# Designing a nanobody against a bacterial ABM domain-containing protein

Target, a bacterial ABM domain-containing protein: MIVEQARLQVRPGQGAAFERALATARPLIAASPGFLGMEVRRGCEAVETYLLIVHWDRMEDHRDGFRRSERYEQWRALLHPFYDPMPVVLYFGEPV

Starting nanobody (numbered sequentially, like the target): QVQLQESGGGLVQAGGSLRLSCAVSGSIFSRSFMGWYRQAPGKQREFVASINPKGSTFYRDSVKGRFTISRDNAKNTVYLQMNSLKPEDTAVYYCNAVLLIVGRTITLYEYWGQGTQVTVSS

A model of the two together, with the target as the first chain:
Amino acid sequence: MIVEQARLQVRPGQGAAFERALATARPLIAASPGFLGMEVRRGCEAVETYLLIVHWDRMEDHRDGFRRSERYEQWRALLHPFYDPMPVVLYFGEPV
Amino acid sequence: QVQLQESGGGLVQAGGSLRLSCAVSGSIFSRSFMGWYRQAPGKQREFVASINPKGSTFYRDSVKGRFTISRDNAKNTVYLQMNSLKPEDTAVYYCNAVLLIVGRTITLYEYWGQGTQVTVSS
Repeated sequence: MIVEQARLQVRPGQGAAFERALATARPLIAASPGFLGMEVRRGCEAVETYLLIVHWDRMEDHRDGFRRSERYEQWRALLHPFYDPMPVVLYFGEPV
Repeated sequence: QVQLQESGGGLVQAGGSLRLSCAVSGSIFSRSFMGWYRQAPGKQREFVASINPKGSTFYRDSVKGRFTISRDNAKNTVYLQMNSLKPEDTAVYYCNAVLLIVGRTITLYEYWGQGTQVTVSS
């Protein structure tokens, strides 16, 4: 089990539109092999900042599976225009 | 003015079939993400199926293999073919369109139909 994590900075004033785009995009990632769940949380201390957490069976399911799929092309079309800057994706293993 | 109009709902026995249609007025259809959502009394609206502008389809797990979403760009219409219907499929079904226009700022247009009732009796 792997945790994908990213801190998302959304363009000023675009949070509501981003959240609607995210709702449209959720089925795309949820259909990907190895997907176990996703949550997105609004930042408490900074406007239009979000925490993305995605659970995968394996890192390769995101890195090589979802990221190379047509599902990702549509995910990117919906969500990447909102990011400034583009997020850094990190992977985390089992709890210590 | 963009409008989404659903049709094809009704009462059907378990195991039966229905075909929902959603006609979209205006020029936005071919570039839009089209989807079907449903809401049963006392529950949150839930995703059922979607189809992107390129024709790729996505389904909620509980309907995969039973429901088929399709689009006809010439008719500006999205369809939901529902087979092997179960009582738990009973809900109001909503058509949804999302169009994203990216420029100096991002404009998202989101449209919902009024809904059509589907009732599956046992």

All structures and outcomes here are computed predictions; none comes from an experiment.

## Round 1: N52D/I106P

How does N52D/I106P alter the binder's interaction with the target?

Prediction: It strengthens the interaction, and the variant becomes the incumbent, the best design so far.

In CDR2, N52 packs against the target's Q74, which D52 only grazes. In CDR3, P106 keeps isoleucine's contacts with target residues R11, P81 and F82 and its backbone hydrogen bond to Q14, though the binder's R104 loses one to R11. Proline may stiffen the loop helpfully, but neither mutation is tested alone, so the credit cannot be assigned.

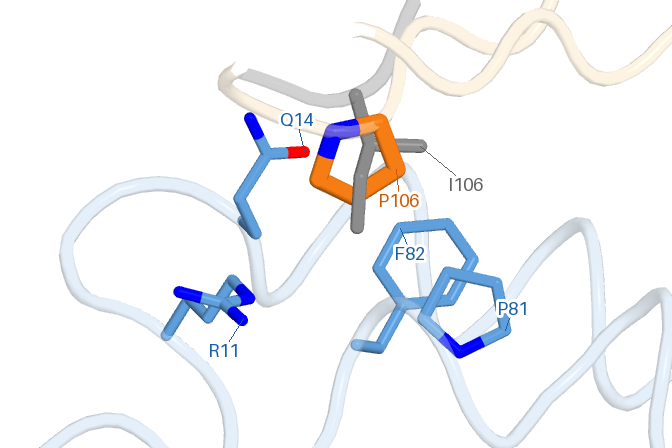
I106P beside target residues R11, Q14, P81 and F82, with the old side chain gray, the new one orange and the target's residues blue. The close-ups each come from a single predicted structure, whose polar contacts are dashed; the discussion ignores those that don't recur across predictions.

## Round 2: E110D

Would you keep the E110D variant or drop it?

Prediction: Drop it; binding suffers badly.

E110 in CDR3 forms a salt bridge with the target's R20. Aspartate keeps the charge but is one carbon shorter, and here it merely packs against R20. The binder's F58 also loses the target's A31. Side-chain length appears to matter, beyond charge alone.

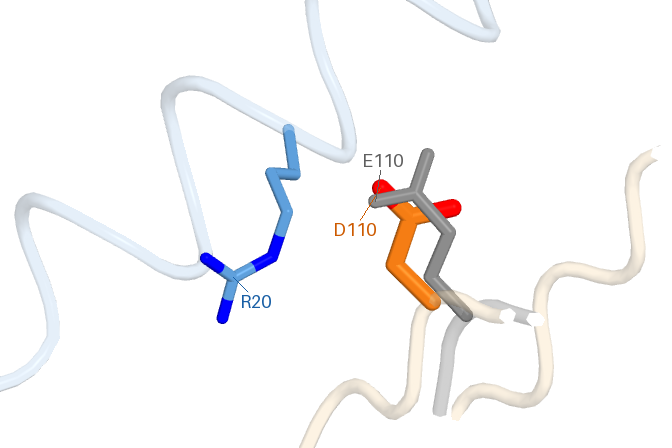
E110D beside the target's R20.

## Round 3: F33L

Should the F33L variant bind worse than the incumbent?

Prediction: Yes, far worse.

F33 in CDR1 rests against the target's helical residues T24, Q74 and L78. With leucine, the binder has no reliable modelled placement, so there are no new contacts to compare. Leucine is hydrophobic too, but probably cannot replace the ring's broad, flat surface.

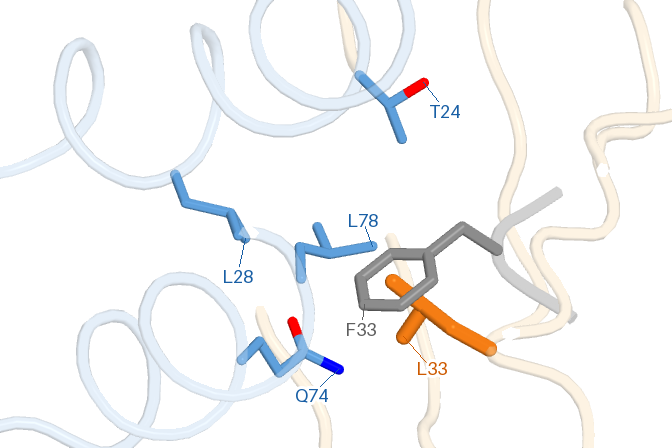
F33L with target residues T24, L28, Q74 and L78.

## Round 4: F33I

What does F33I do to the interaction?

Prediction: It greatly weakens it.

Isoleucine branches closer to the backbone than leucine, yet again no trustworthy complex emerges. Both substitutions suggest that the target's T24, Q74 and L78 need more than a medium-sized aliphatic partner.

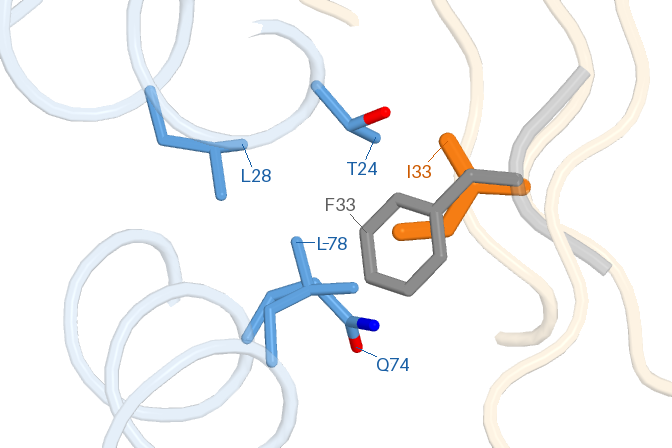
F33I with target residues T24, L28, Q74 and L78.

## Round 5: D52W

Is D52W one to keep or to drop?

Prediction: Either way; binding hardly shifts, and D52 stays.

Where aspartate brushes the target's Q74, tryptophan spreads over T24, A25, L28, Q74 and L78. The binder's S56 gains a hydrogen bond to Q74, while its F33 loses touch with that residue. The new ring may partly compete with F33 for the same surface, so broader contact need not bring a benefit.

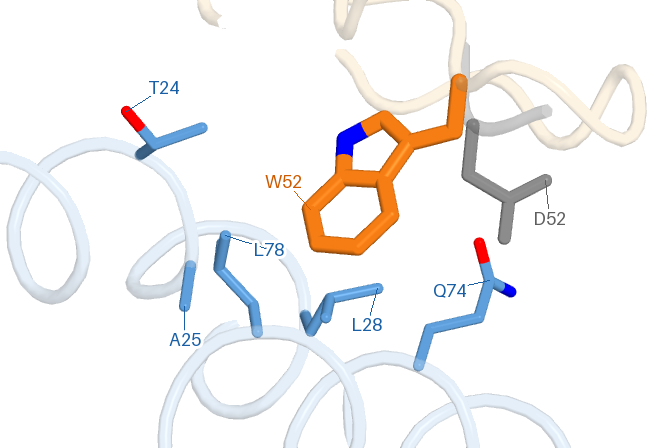
D52W with target residues T24, A25, L28, Q74 and L78.

## Round 6: T105S

Would you expect T105S to bind worse than the incumbent?

Prediction: No, about the same, and T105 is retained.

This CDR3 threonine only skims the target's Q14, and serine makes no lasting contact. The methyl group that distinguishes them seems to contribute little.

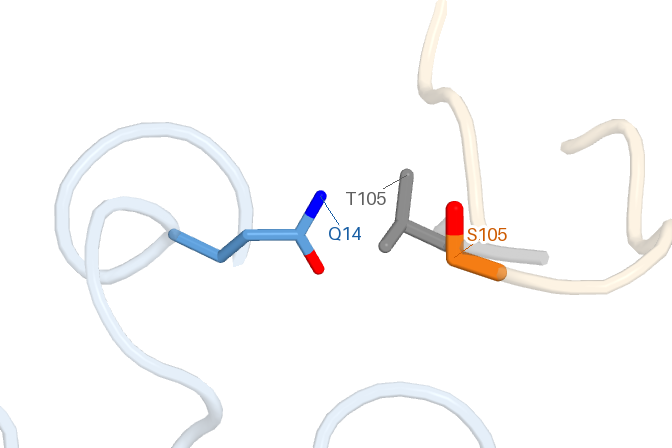
T105S near the target's Q14.

## Round 7: F58I

How does F58I affect the interaction?

Prediction: It leaves it essentially unaltered, so the incumbent stands.

In CDR2, phenylalanine and isoleucine both pack against the target's P27, L28, A31 and R71. Unlike position 33, this position apparently manages without a ring, provided a nonpolar surface covers the patch.

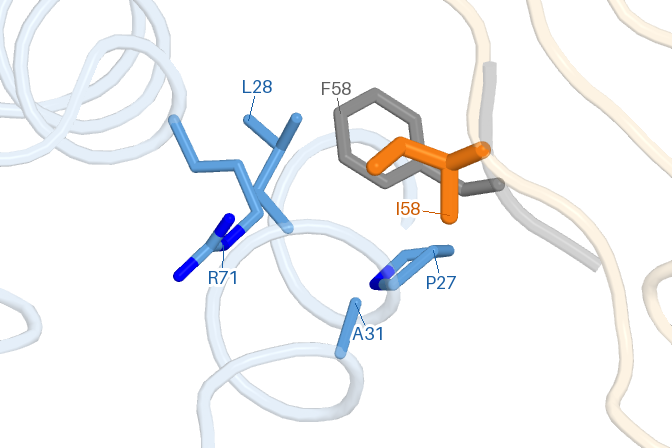
F58I with target residues P27, L28, A31 and R71.

## Round 8: P53D

Would you carry P53D forward or drop it?

Prediction: Drop it; binding falls sharply.

P53 in CDR2 scarcely meets the target's Q74, yet with aspartate the binder cannot be placed with confidence. So slight a contact does not explain the loss. Proline may hold the loop in shape, or a negative charge beside the binder's D52 may be unwelcome.

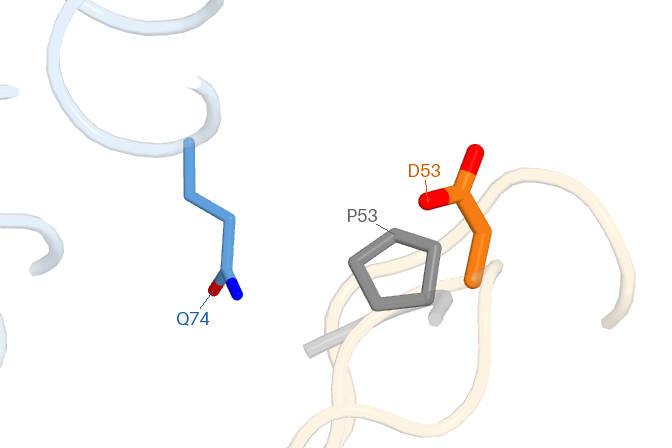
P53D near the target's Q74.

## Round 9: S56N

Is S56N likely to bind worse than the incumbent?

Prediction: No, better; it becomes the new incumbent.

In the design it replaces, S56 in CDR2 has no stable target contact. Asparagine packs against the target's E70 and hydrogen-bonds to it. Its longer, neutral amide plausibly makes it a better donor for that carboxylate.

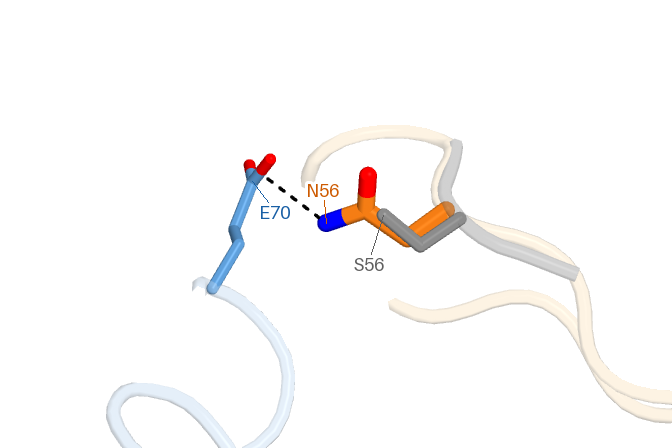
S56N beside the target's E70.

## Round 10: F58Y

How does the interaction change with F58Y?

Prediction: It is enhanced, and Y58 joins the incumbent.

F58 now contacts only L28 and R71 on the target, whereas tyrosine also covers P27 and A31. A hydroxyl-bearing ring may suit a nonpolar patch bordered by arginine. However, phenylalanine and isoleucine both reach those residues in round 7, and no new hydrogen bond appears, so contacts explain the gain only partly.

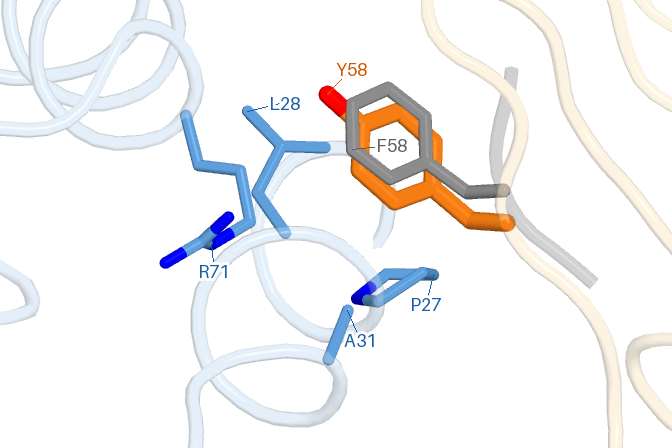
F58Y with target residues P27, L28, A31 and R71.

## Round 11: S50E

Should S50E be kept or dropped?

Prediction: Dropped; binding suffers severely.

S50 in CDR2 lies just within reach of the target's P27. Glutamate instead presses against T24, and the binder's P106 loses its backbone hydrogen bond to the target's Q14. A larger, charged group with no salt-bridge partner probably sits poorly here and may shift the whole binder.

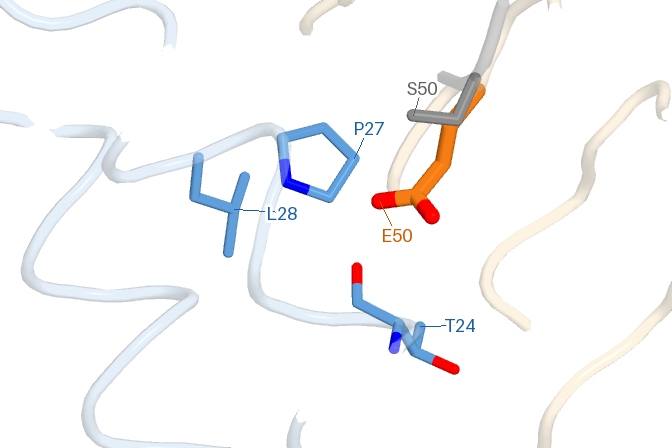
S50E with target residues T24, P27 and L28.

## Round 12: D52W/E110D

Should D52W/E110D bind worse than the incumbent?

Prediction: Yes, much worse.

W52 extends aspartate's contact with the target's Q74 to A25, L28 and L78, while the binder's F33 loses L28 and Q74. D110 forms a salt bridge with the target's R20, which E110 hardly touches in this incumbent. The earlier single mutations point to E110D as the likelier cause. Since aspartate fares poorly with or without the bridge, losing that bond cannot be the general explanation.

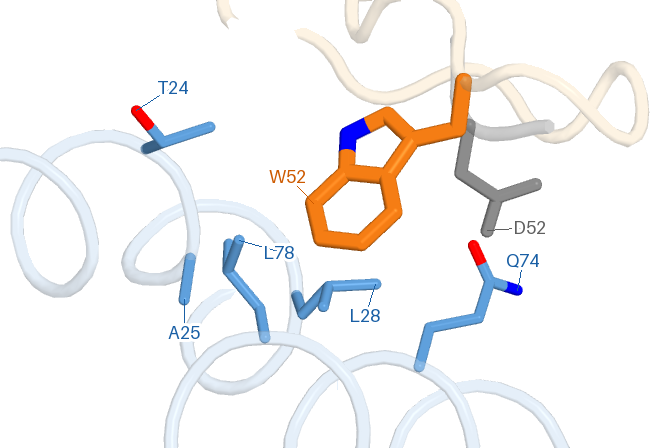
D52W with target residues T24, A25, L28, Q74 and L78.

## Round 13: F33L

How does F33L alter the interaction now that N56 and Y58 are present?

Prediction: It diminishes it greatly.

F33 packs against the target's T24, L28, Q74 and L78; leucine only brushes T24, Q74 and L78. Elsewhere, the binder's Y58 loses the target's P27, and P106 loses its hydrogen bond to Q14. The ring seems to seat the wider interface.

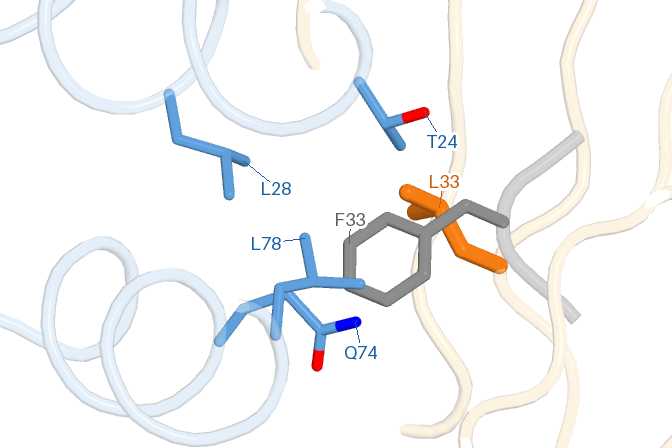
F33L with target residues T24, L28, Q74 and L78.

## Round 14: F33L/P53E

Would you keep F33L/P53E or drop it?

Prediction: Drop it; binding is far poorer.

The pair removes the ring lying on the target's T24, L28, Q74 and L78 and the proline near Q74, and no dependable binding geometry results. F33L alone is already very damaging, so the share due to P53E is unknown.

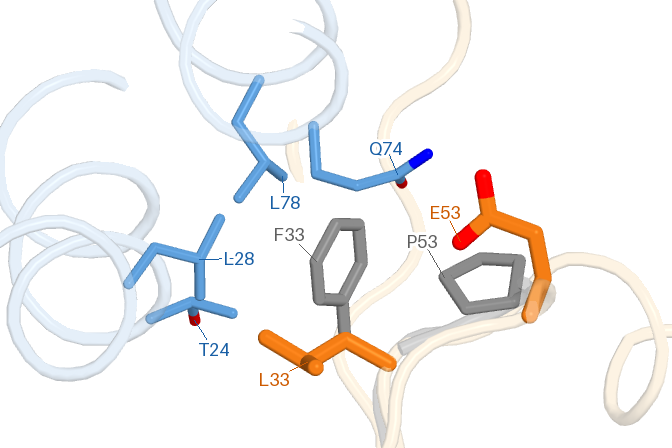
F33L/P53E laid onto the earlier design's pose, with target residues T24, L28, Q74 and L78.

## Round 15: N56R

Do you expect N56R to bind worse than the incumbent?

Prediction: Yes, worse.

N56 has only a marginal contact with the target's E70 in this incumbent. Arginine packs against E70 and forms a salt bridge, but the binder's L100 loses the target's P81. The bridge may not repay the cost of desolvating and restraining a long, flexible side chain.

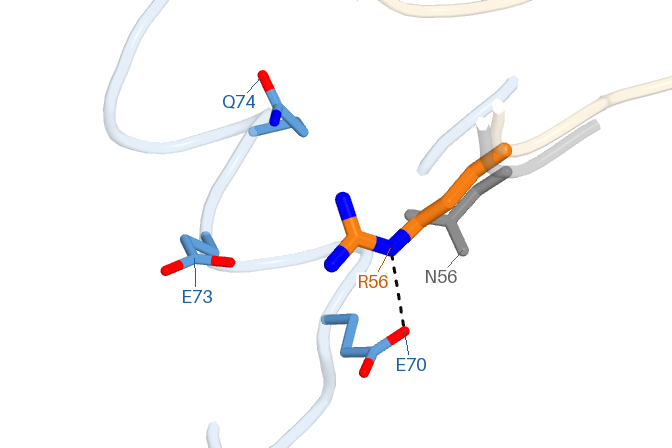
N56R with target residues E70, E73 and Q74.

## Round 16: L108M

What effect does L108M have on the interaction?

Prediction: It weakens it, so L108 stays.

L108 in CDR3 packs against the target's R20 and A21. Methionine keeps both and reaches A17, while the binder's P106 loses the target's R11. Compact, branched leucine may brace the loop better than flexible methionine.

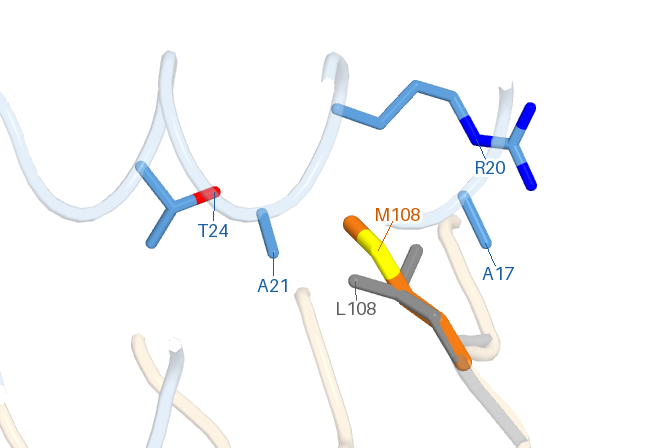
L108M with target residues A17, R20, A21 and T24.

## What this target wants from a binder

The best design carries N52D/S56N/F58Y/I106P. It is predicted to bind far better than the starting nanobody, with a confidently modelled interface.

Final sequence: QVQLQESGGGLVQAGGSLRLSCAVSGSIFSRSFMGWYRQAPGKQREFVASIDPKGNTYYRDSVKGRFTISRDNAKNTVYLQMNSLKPEDTAVYYCNAVLLIVGRTPTLYEYWGQGTQVTVSS

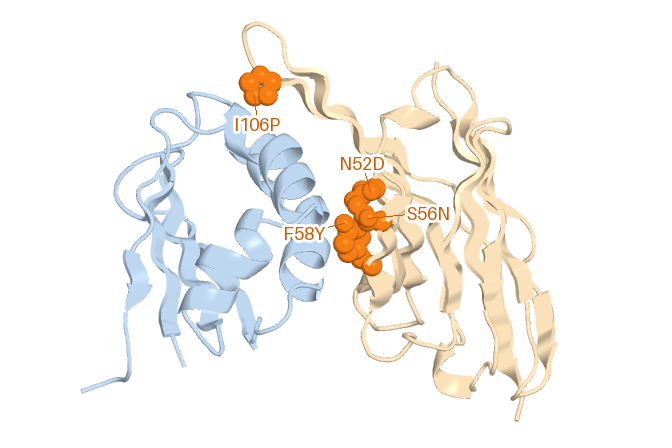
The whole final complex, with the target pale blue, the binder pale orange and side chains that differ from the start as orange spheres.

The predictions favor mainly nonpolar packing against the target's helices. The binder's F33 supplies a ring for T24, L28, Q74 and L78, and Y58 covers P27, L28, A31 and R71 better than the alternatives tried. Framework residue F47 adds contact with the target's P27, and CDR3 residue V98 with T24.

Elsewhere in CDR3, the binder's L100, V102 and P106 gather around the target's P81, with L100 and P106 also meeting F82 and the backbone of P106 bonding to Q14. Positions 98, 100, 102 and 47 are never varied, so their preferences remain untested. Beside the target's R20, the predictions favor leucine at binder position 108 and glutamate at 110, although E110 has no firm contact in the final model.

In CDR2, they favor small S50, rigid P53 and a neutral amide at 56, while position 52 tolerates a bulky ring and CDR3 position 105 accepts serine. They argue against leucine or isoleucine at 33, acidic replacements at 50 or 53, arginine at 56, methionine at 108 and aspartate at 110. An added contact, even a salt bridge, is no guarantee of stronger predicted binding.